Designing a minibinder against CymR

This site on CymR, an HTH-type transcriptional regulator from Bacillota, poses a problem of mixed chemistry. Hydrophobic side chains lie among long, flexible arginines and a lysine, and beside them runs a glycine-rich loop that offers largely backbone. A binder has to deal with oil, charge and exposed peptide groups on one small surface.

The target sequence is MRLNQATDYAFRAVLYLAKLEPGTIAEAQMIASREDIPMRFLLKIMRSLVQAGIVQSYRGVSGGFALARPAREITLLDVVEAVEGPVSVNRCLLDPEYCNKHGAPCCPVHRALGAVQDALRRELKRYNFAELAGKS

The starting binder, 63 residues long, is NDEDARKFEEDKGELVEEYRVFLDLYQSDEKAVSDLRFVIRREYPGFSEEQVNRSIDILRRLA

Backbone model:
């Protein structure tokens, strides 16, 4: 499984904010420059992170971004799902109609992949951005 | 230069949507324009300041 490039940039952005003093508002231009994130990607990512309640945008000419909640309450899973949508190991777990065989509820492979997906989600939940930032 | 101008014309629709994202996030045209200018300067390094300003005016009008 490969996370897309936007998710890699999102991790950088959230980690950058998590390393600041709590409540520090950072301008998008600074985040893009410091983390080497293309500005056009950064802004789409920030909208997703704001919509998911991970990042708060601040209005006005002095506007910018800060974490919307404590870094310890933000996990890798939160960021992945904000950018890519629900984690899935295959399409039939997202859309039972996708399976040509139409056996999703009873399919033993479908049930096994569901367990794998749950394990992946649990592991992504174990890592929060306070620990990743070295703040505990 | 001509290559950057052609790229801008191809990118225009996406840039308008990005500007709308800036407006939504900041609720401030001045701040949104500041970030849009940053984008234009980096994406079209051959643009003069007049071309940058004109590009911003075009995008604001289309949004």
């Amino acid at each position: 499984m490969r996370l897309n490039q936007a998710t890699d940039y999102a991790f950088r952005a959230v980690l950058y904010l998590a390393k600041l003093e709590p409540g520090t508002i950072a301008e998008a231009q600074m985040i893009a420059s410091r983390e080497d994130i293309p500005m056009r990607f950064l802004l789409k990512i920030m909208r997703s992170l704001v919509q998911a309640g991970i990042v708060q945008s601040y209005r006005g000419v002095s506007g910018g971004f800060a974490l919307a909640r404590p870094a310890r309450e933000i996990t890798l899973l939160d960021v992945v799902e904000a950018v890519e949508g629900p984690v899935s190991v295959n399409r039939c777990l997202l859309d039972p109609e996708y399976c040509n065989k139409h056996g999703a509820p009873c399919c033993p492979v479908h049930r096994a992949l569901g367990a794998v997906q749950d394990a992946l989600r649990r592991e992504l939940k174990r890592y929060n951005f306070a620990e990743l930032a070295g703040k505990s | 230069n001509d290559e950057d101008a052609r790229k801008f014309e191809e990118d225009k629709g996406e840039l308008v949507e990005e500007y709308r994202v800036f407006l939504d996030l900041y609720q401030s045209d001045e701040k949104a324009v500041s970030d849009l200018r940053f984008v234009i300067r980096r994406e079209y390094p051959g643009f003069s300041e007049e071309q940058v300003n004109r590009s911003i005016d075009i995008l604001r009008r289309l949004a």

All structures and binding outcomes here are computational estimates, and none has been measured.

The binder starts with two helices against the site. On the first, D11, E14 and E18 form salt bridges with target R40, while V21, F22 and L25 meet target R47, L43 and F65, respectively. Binder Y26 and the following loop lie along the target loop around G60. On the second helix, K31 pairs with target E27, S34 and D35 hydrogen-bond to target Q29, F38 and V39 cover target M39, and E43 pairs with target R40. Each mutant is made from, and compared with, the best design so far, called the reference.

The first mutant, Y26T/S34T, is predicted to diminish binding. T26 keeps the backbone hydrogen bond to target G60 but lacks the ring that rested on G63 and F65. On the second helix, T34 loses the serine's hydrogen bonds to target Q29. Either loss could be responsible, and the starting design remains the reference.

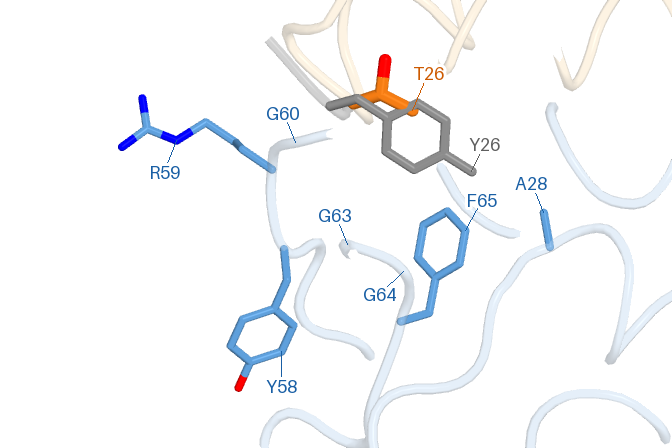
Y26T beside target G60, G63 and F65, with the old side chain gray, the new one orange and target residues blue. Throughout, dashed lines are the polar contacts of just the one model drawn; the text goes by what most predictions agree on, which may be fewer bonds.

With F22L/D24L/K31F, predicted binding is greatly diminished. The mutant has no reliable bound model, so only the old contacts offer clues. Binder F22 touched target L43, binder D24 had no consistent partner, and binder K31 paired with target E27. Phenylalanine cannot make that salt bridge, which is one plausible cost among three simultaneous changes.

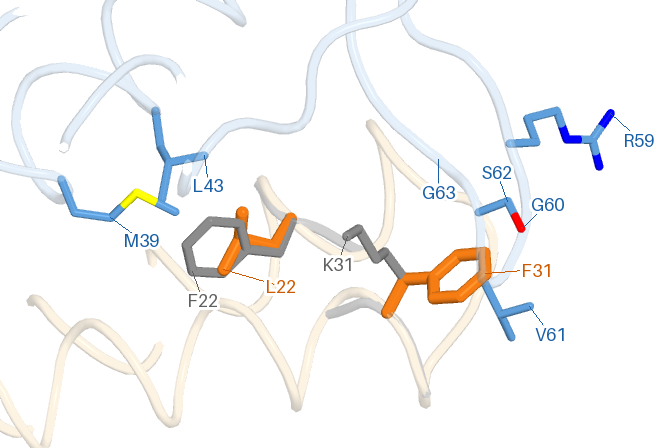
K31F and F22L laid onto the earlier design's pose, near target M39, L43 and the R59 to G63 loop.

F22L alone is predicted to boost binding and becomes the reference. Leucine sits against target L43 just as phenylalanine did, so the contacts do not explain the gain, though the smaller side chain may fit more comfortably. The previous setback therefore probably involved D24L, K31F or both.

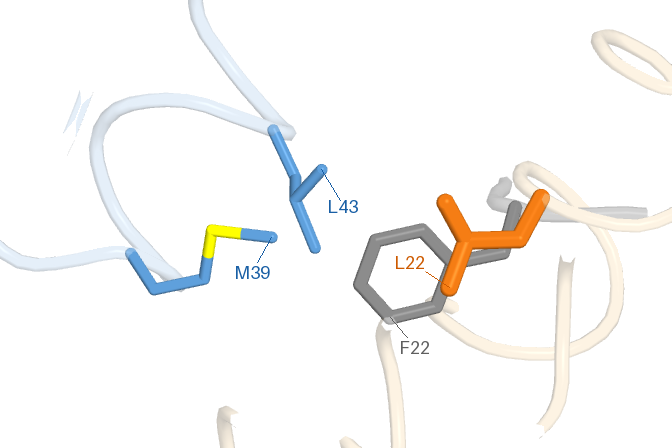
F22L with target M39 and L43.

S28A/V39Y is expected to diminish binding sharply, and the mutant cannot be placed with confidence. Binder S28 lay against target G60, and binder V39 against target M39 and R40. A tyrosine may be too large for the valine's space, but its effect cannot be separated from the loop substitution.

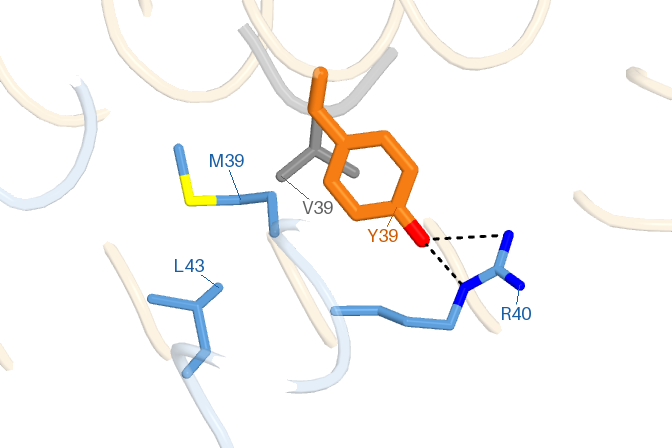
V39Y with target M39, R40 and L43.

V21I/S28D brings a predicted boost in binding, and both substitutions are carried forward. I21 keeps the contact with target R47 using a slightly larger hydrocarbon side chain. In the binder's loop, D28 hydrogen-bonds to the backbone of target G60 and lies against R59, where a negative charge should be welcome. Binder E18 also gains a salt bridge to target K44, although binder D11 loses its bridge to target R40 and binder Y26 its backbone bond to target G60. Neither substitution can be credited alone.

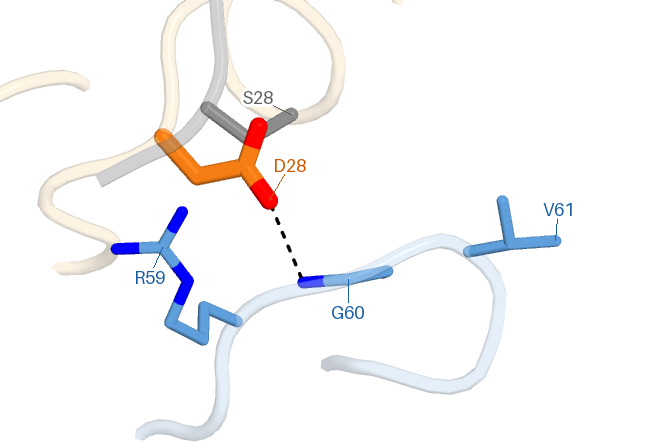
S28D with target R59, G60 and V61.

E18A/Y26F/R42E is predicted to boost binding, making it the new reference. A18 gives up salt bridges to target R40 and K44 but still touches R40, so those bridges appear dispensable here. F26, a tyrosine without the hydroxyl, recovers the backbone bond to target G60 and spreads across G63, G64 and F65. Where binder R42 only grazed target S33, E42 accepts a hydrogen bond from the backbone of target M39. Binder E17 also picks up a salt bridge to target R47. The gain may come from any or all of these changes.

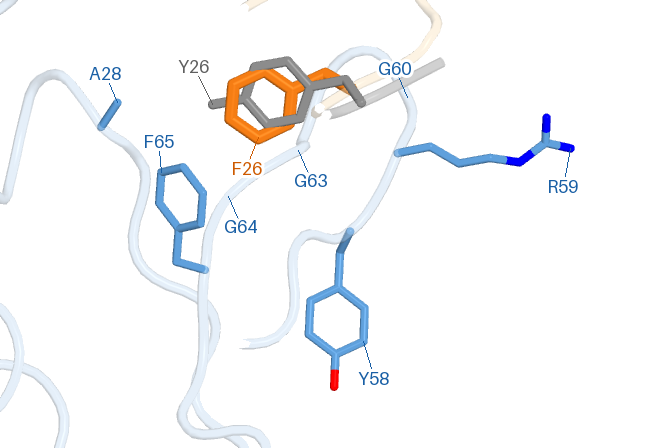
Y26F with target G60, G63, G64 and F65.

For I21L/E42A/E43S, the prediction is much diminished binding, with no dependable bound arrangement. Binder I21 had been resting on target L43 and R47, and leucine changes the branching there. Alanine and serine remove the carboxylates that held the backbone of target M39 and the charge of R40. Losing those neighboring anchors is a reasonable explanation, though not an isolated one.

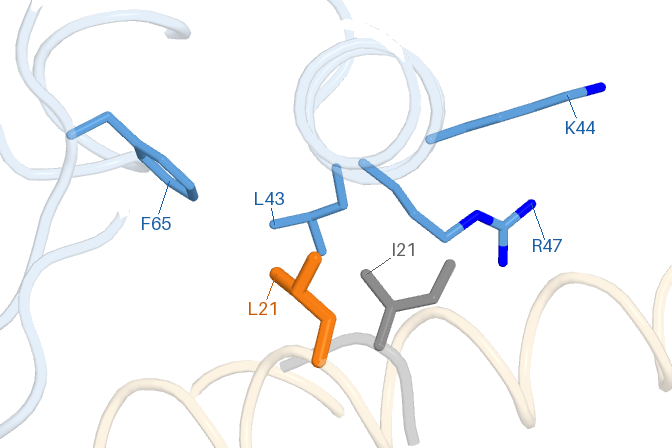
I21L with target L43, K44, R47 and F65.

L22V/K31E strongly diminishes predicted binding. V22 still reaches target L43, but E31 loses everything the lysine had: the salt bridge to target E27, contact with V61 and G63, and a hydrogen bond to the G63 backbone. Binder F26 and D28 also loosen their hold on that target loop. Charge reversal near target E27 is the likelier culprit, although the shorter valine may contribute.

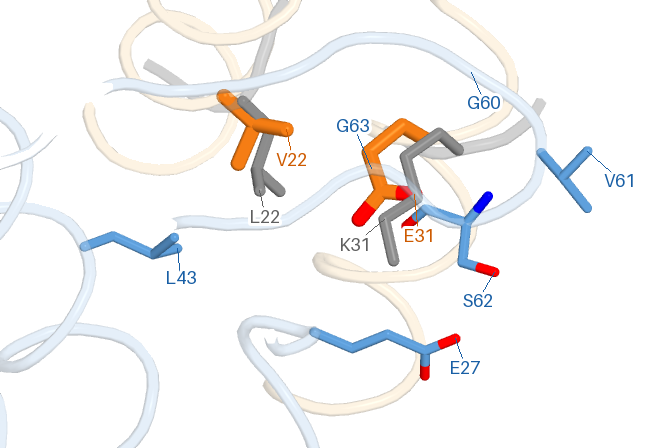
K31E and L22V with target E27, L43, V61 and G63.

The single substitution I21R is predicted to diminish binding severely. Arginine still lies along target L43 and R47 and even reaches K44, but it brings a positive charge close to R47, whose salt bridge with binder E17 disappears. Repulsion probably outweighs the added contact on this basic target helix.

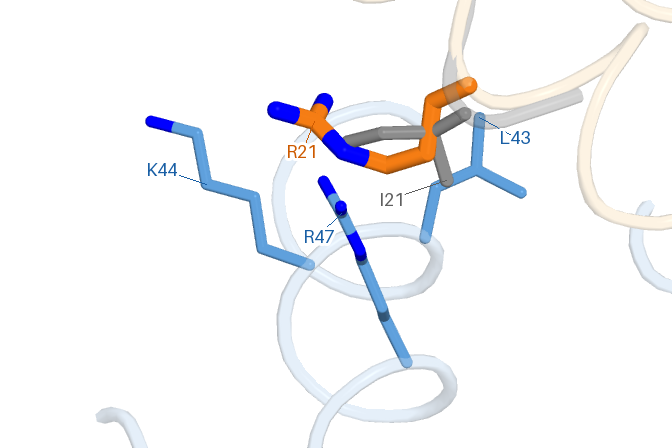
I21R with target L43, K44 and R47.

Computed binding is also much diminished by L25D/F26M/F38Y. D25 abandons the leucine's packing against target S57 and F65 and its hydrogen bond to S57. M26 retains the backbone bond to target G60 but none of the ring's packing. Y38 adds contacts with target A32 and the S33 backbone, which apparently cannot make up for uncovering F65.

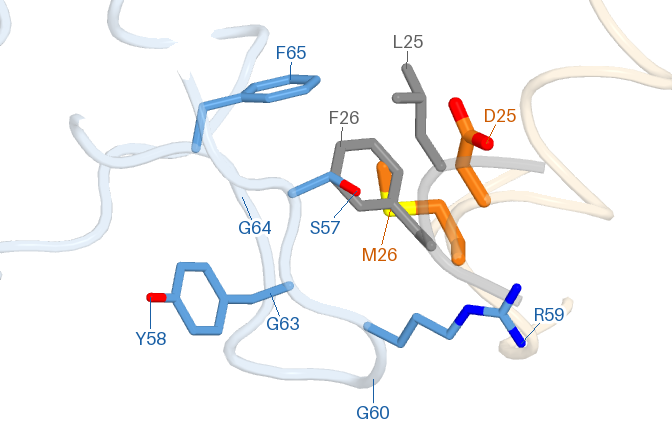
F26M and L25D with target S57, G60, G63, G64 and F65.

D11E/L15K/L25M is predicted to diminish binding by a wide margin. M25 preserves the leucine's contacts and adds target R47, while E11 gives up only a marginal contact with target R40. K15, however, places a positive charge beside that same R40. This resembles I21R and suggests repulsion, though a poorer methionine fit is not excluded.

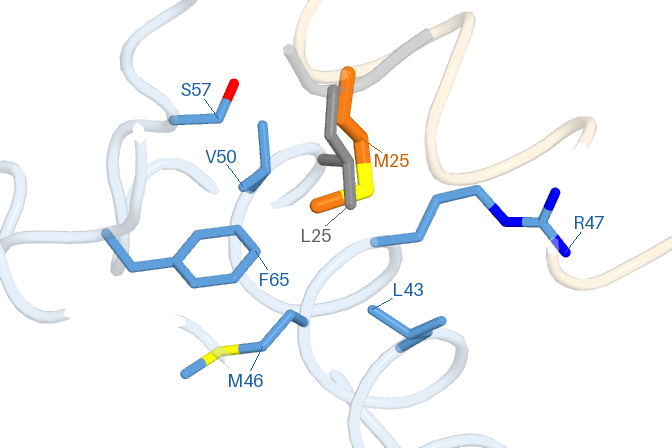
L25M with target R47, V50, S57 and F65.

In L25W/K31R/F38L, modelled binding is again heavily diminished. R31 keeps the salt bridge to target E27, L38 still meets target Q29 and M39, and W25 extends to target L43, M46 and R47. Yet position 25 loses its hydrogen bond to target S57, and binder A18, I21 and E30 each lose a contact. The bulky indole may be pushing the binder out of position.

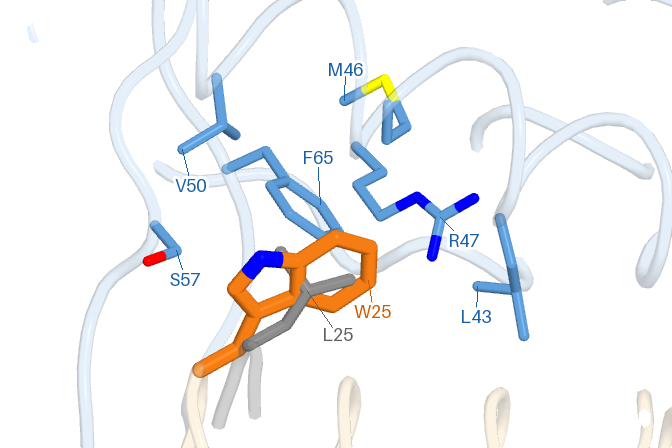
L25W with target L43, M46, R47, S57 and F65.

F26H/F38M is expected to diminish binding greatly. H26 makes hydrogen bonds to the backbone of target G60 and V61 but no longer covers G63, G64 and F65, and neighboring binder L25 lets go of target S57. M38 keeps target Q29 and loses M39. The new polar contacts seem a poor exchange for the packing of two phenyl rings.

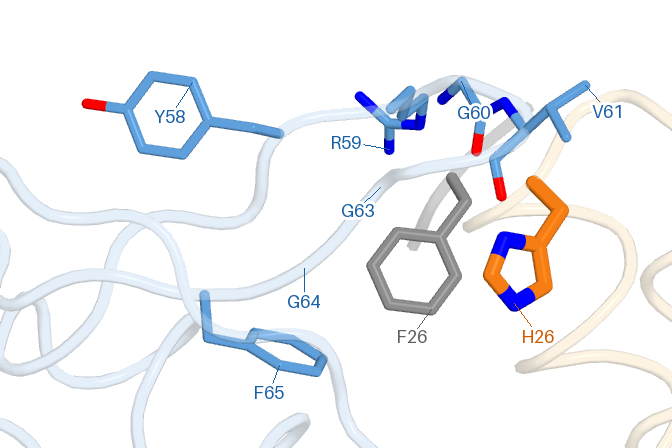
F26H with target G60, V61, G63, G64 and F65.

N1D/K12R/A18T leaves predicted binding essentially unchanged, so the reference stays. Binder positions 1 and 12 have no consistent target partner before or after. T18 touches target R40 as alanine did, suggesting that either small side chain will serve.

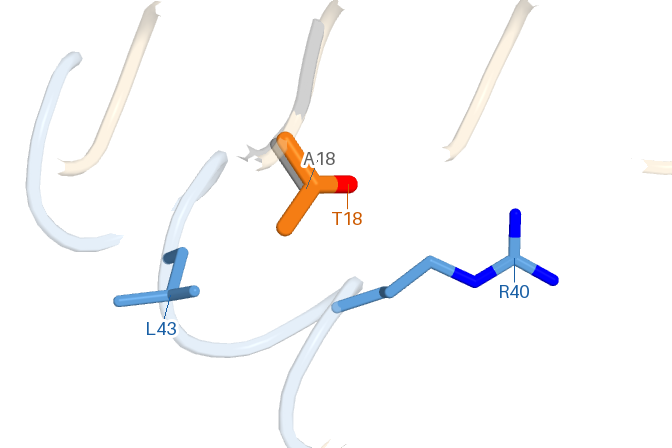
A18T with target R40 and L43.

F38H/E43W is predicted to diminish binding steeply. H38 stays against target Q29 but loses M39, and binder S34 loses its hydrogen bonds to target Q29. W43 can lie alongside target R40 but cannot pair with its charge. The second helix thus gives up both hydrophobic and polar contacts, and either could matter.

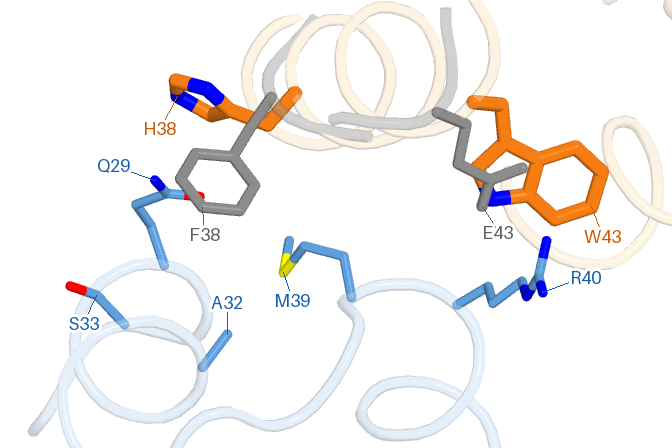
F38H and E43W with target Q29, M39 and R40.

With Q27Y/F38L/E43W, expected binding is greatly diminished, and no trustworthy bound model emerges. Binder Q27 had rested against target R59, and binder F38 against target Q29 and M39. The salt bridge from binder E43 to target R40 is removed once more. Every mutant lacking that glutamate fares badly, although each carries other substitutions too.

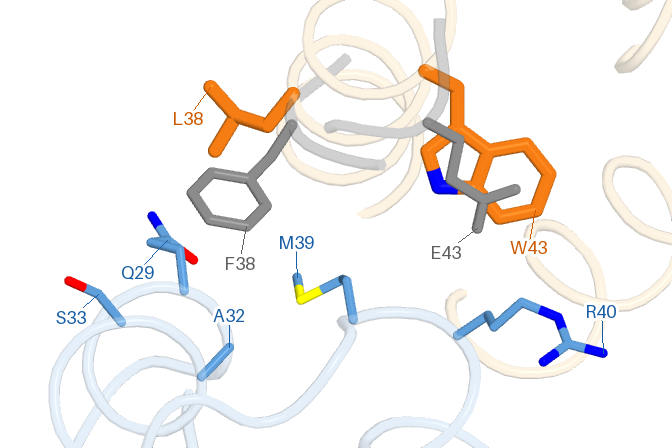
F38L and E43W with target Q29, M39 and R40.

The best design overall is the reference carrying E18A/V21I/F22L/Y26F/S28D/R42E. Together these substitutions are predicted to boost binding greatly over the start, and the interface is modelled with confidence.

Its sequence is NDEDARKFEEDKGELVEAYRILLDLFQDDEKAVSDLRFVIREEYPGFSEEQVNRSIDILRRLA

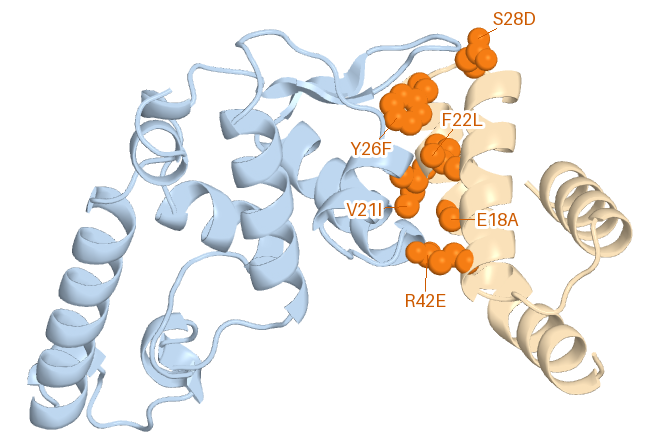
The whole final complex, with the target pale blue, the binder pale orange and side chains that differ from the start as orange spheres.

For this target, the predictions favor moderately sized aliphatic side chains at binder positions 21, 22 and 25, covering target L43, R47 and F65. They favor phenylalanine at binder 26, against the target's glycine-rich loop and F65, and at binder 38, beside a compact V39 over target M39. Small residues suffice at binder 18. Around this core, the preferred polar groups are binder K31 for target E27, binder D28 by target G60, binder S34 and D35 for target Q29, binder E42 for the target M39 backbone, and binder E14, E17 and E43 for target R40 and R47.

The predictions argue against positive charge near those two arginines, most directly at binder 21. With less certainty, because the substitutions came in groups, they also argue against bulky rings at binder 25 or 39, polar replacements at 25, 26 or 38, and removing the positive charge at 31 or the negative charge at 43.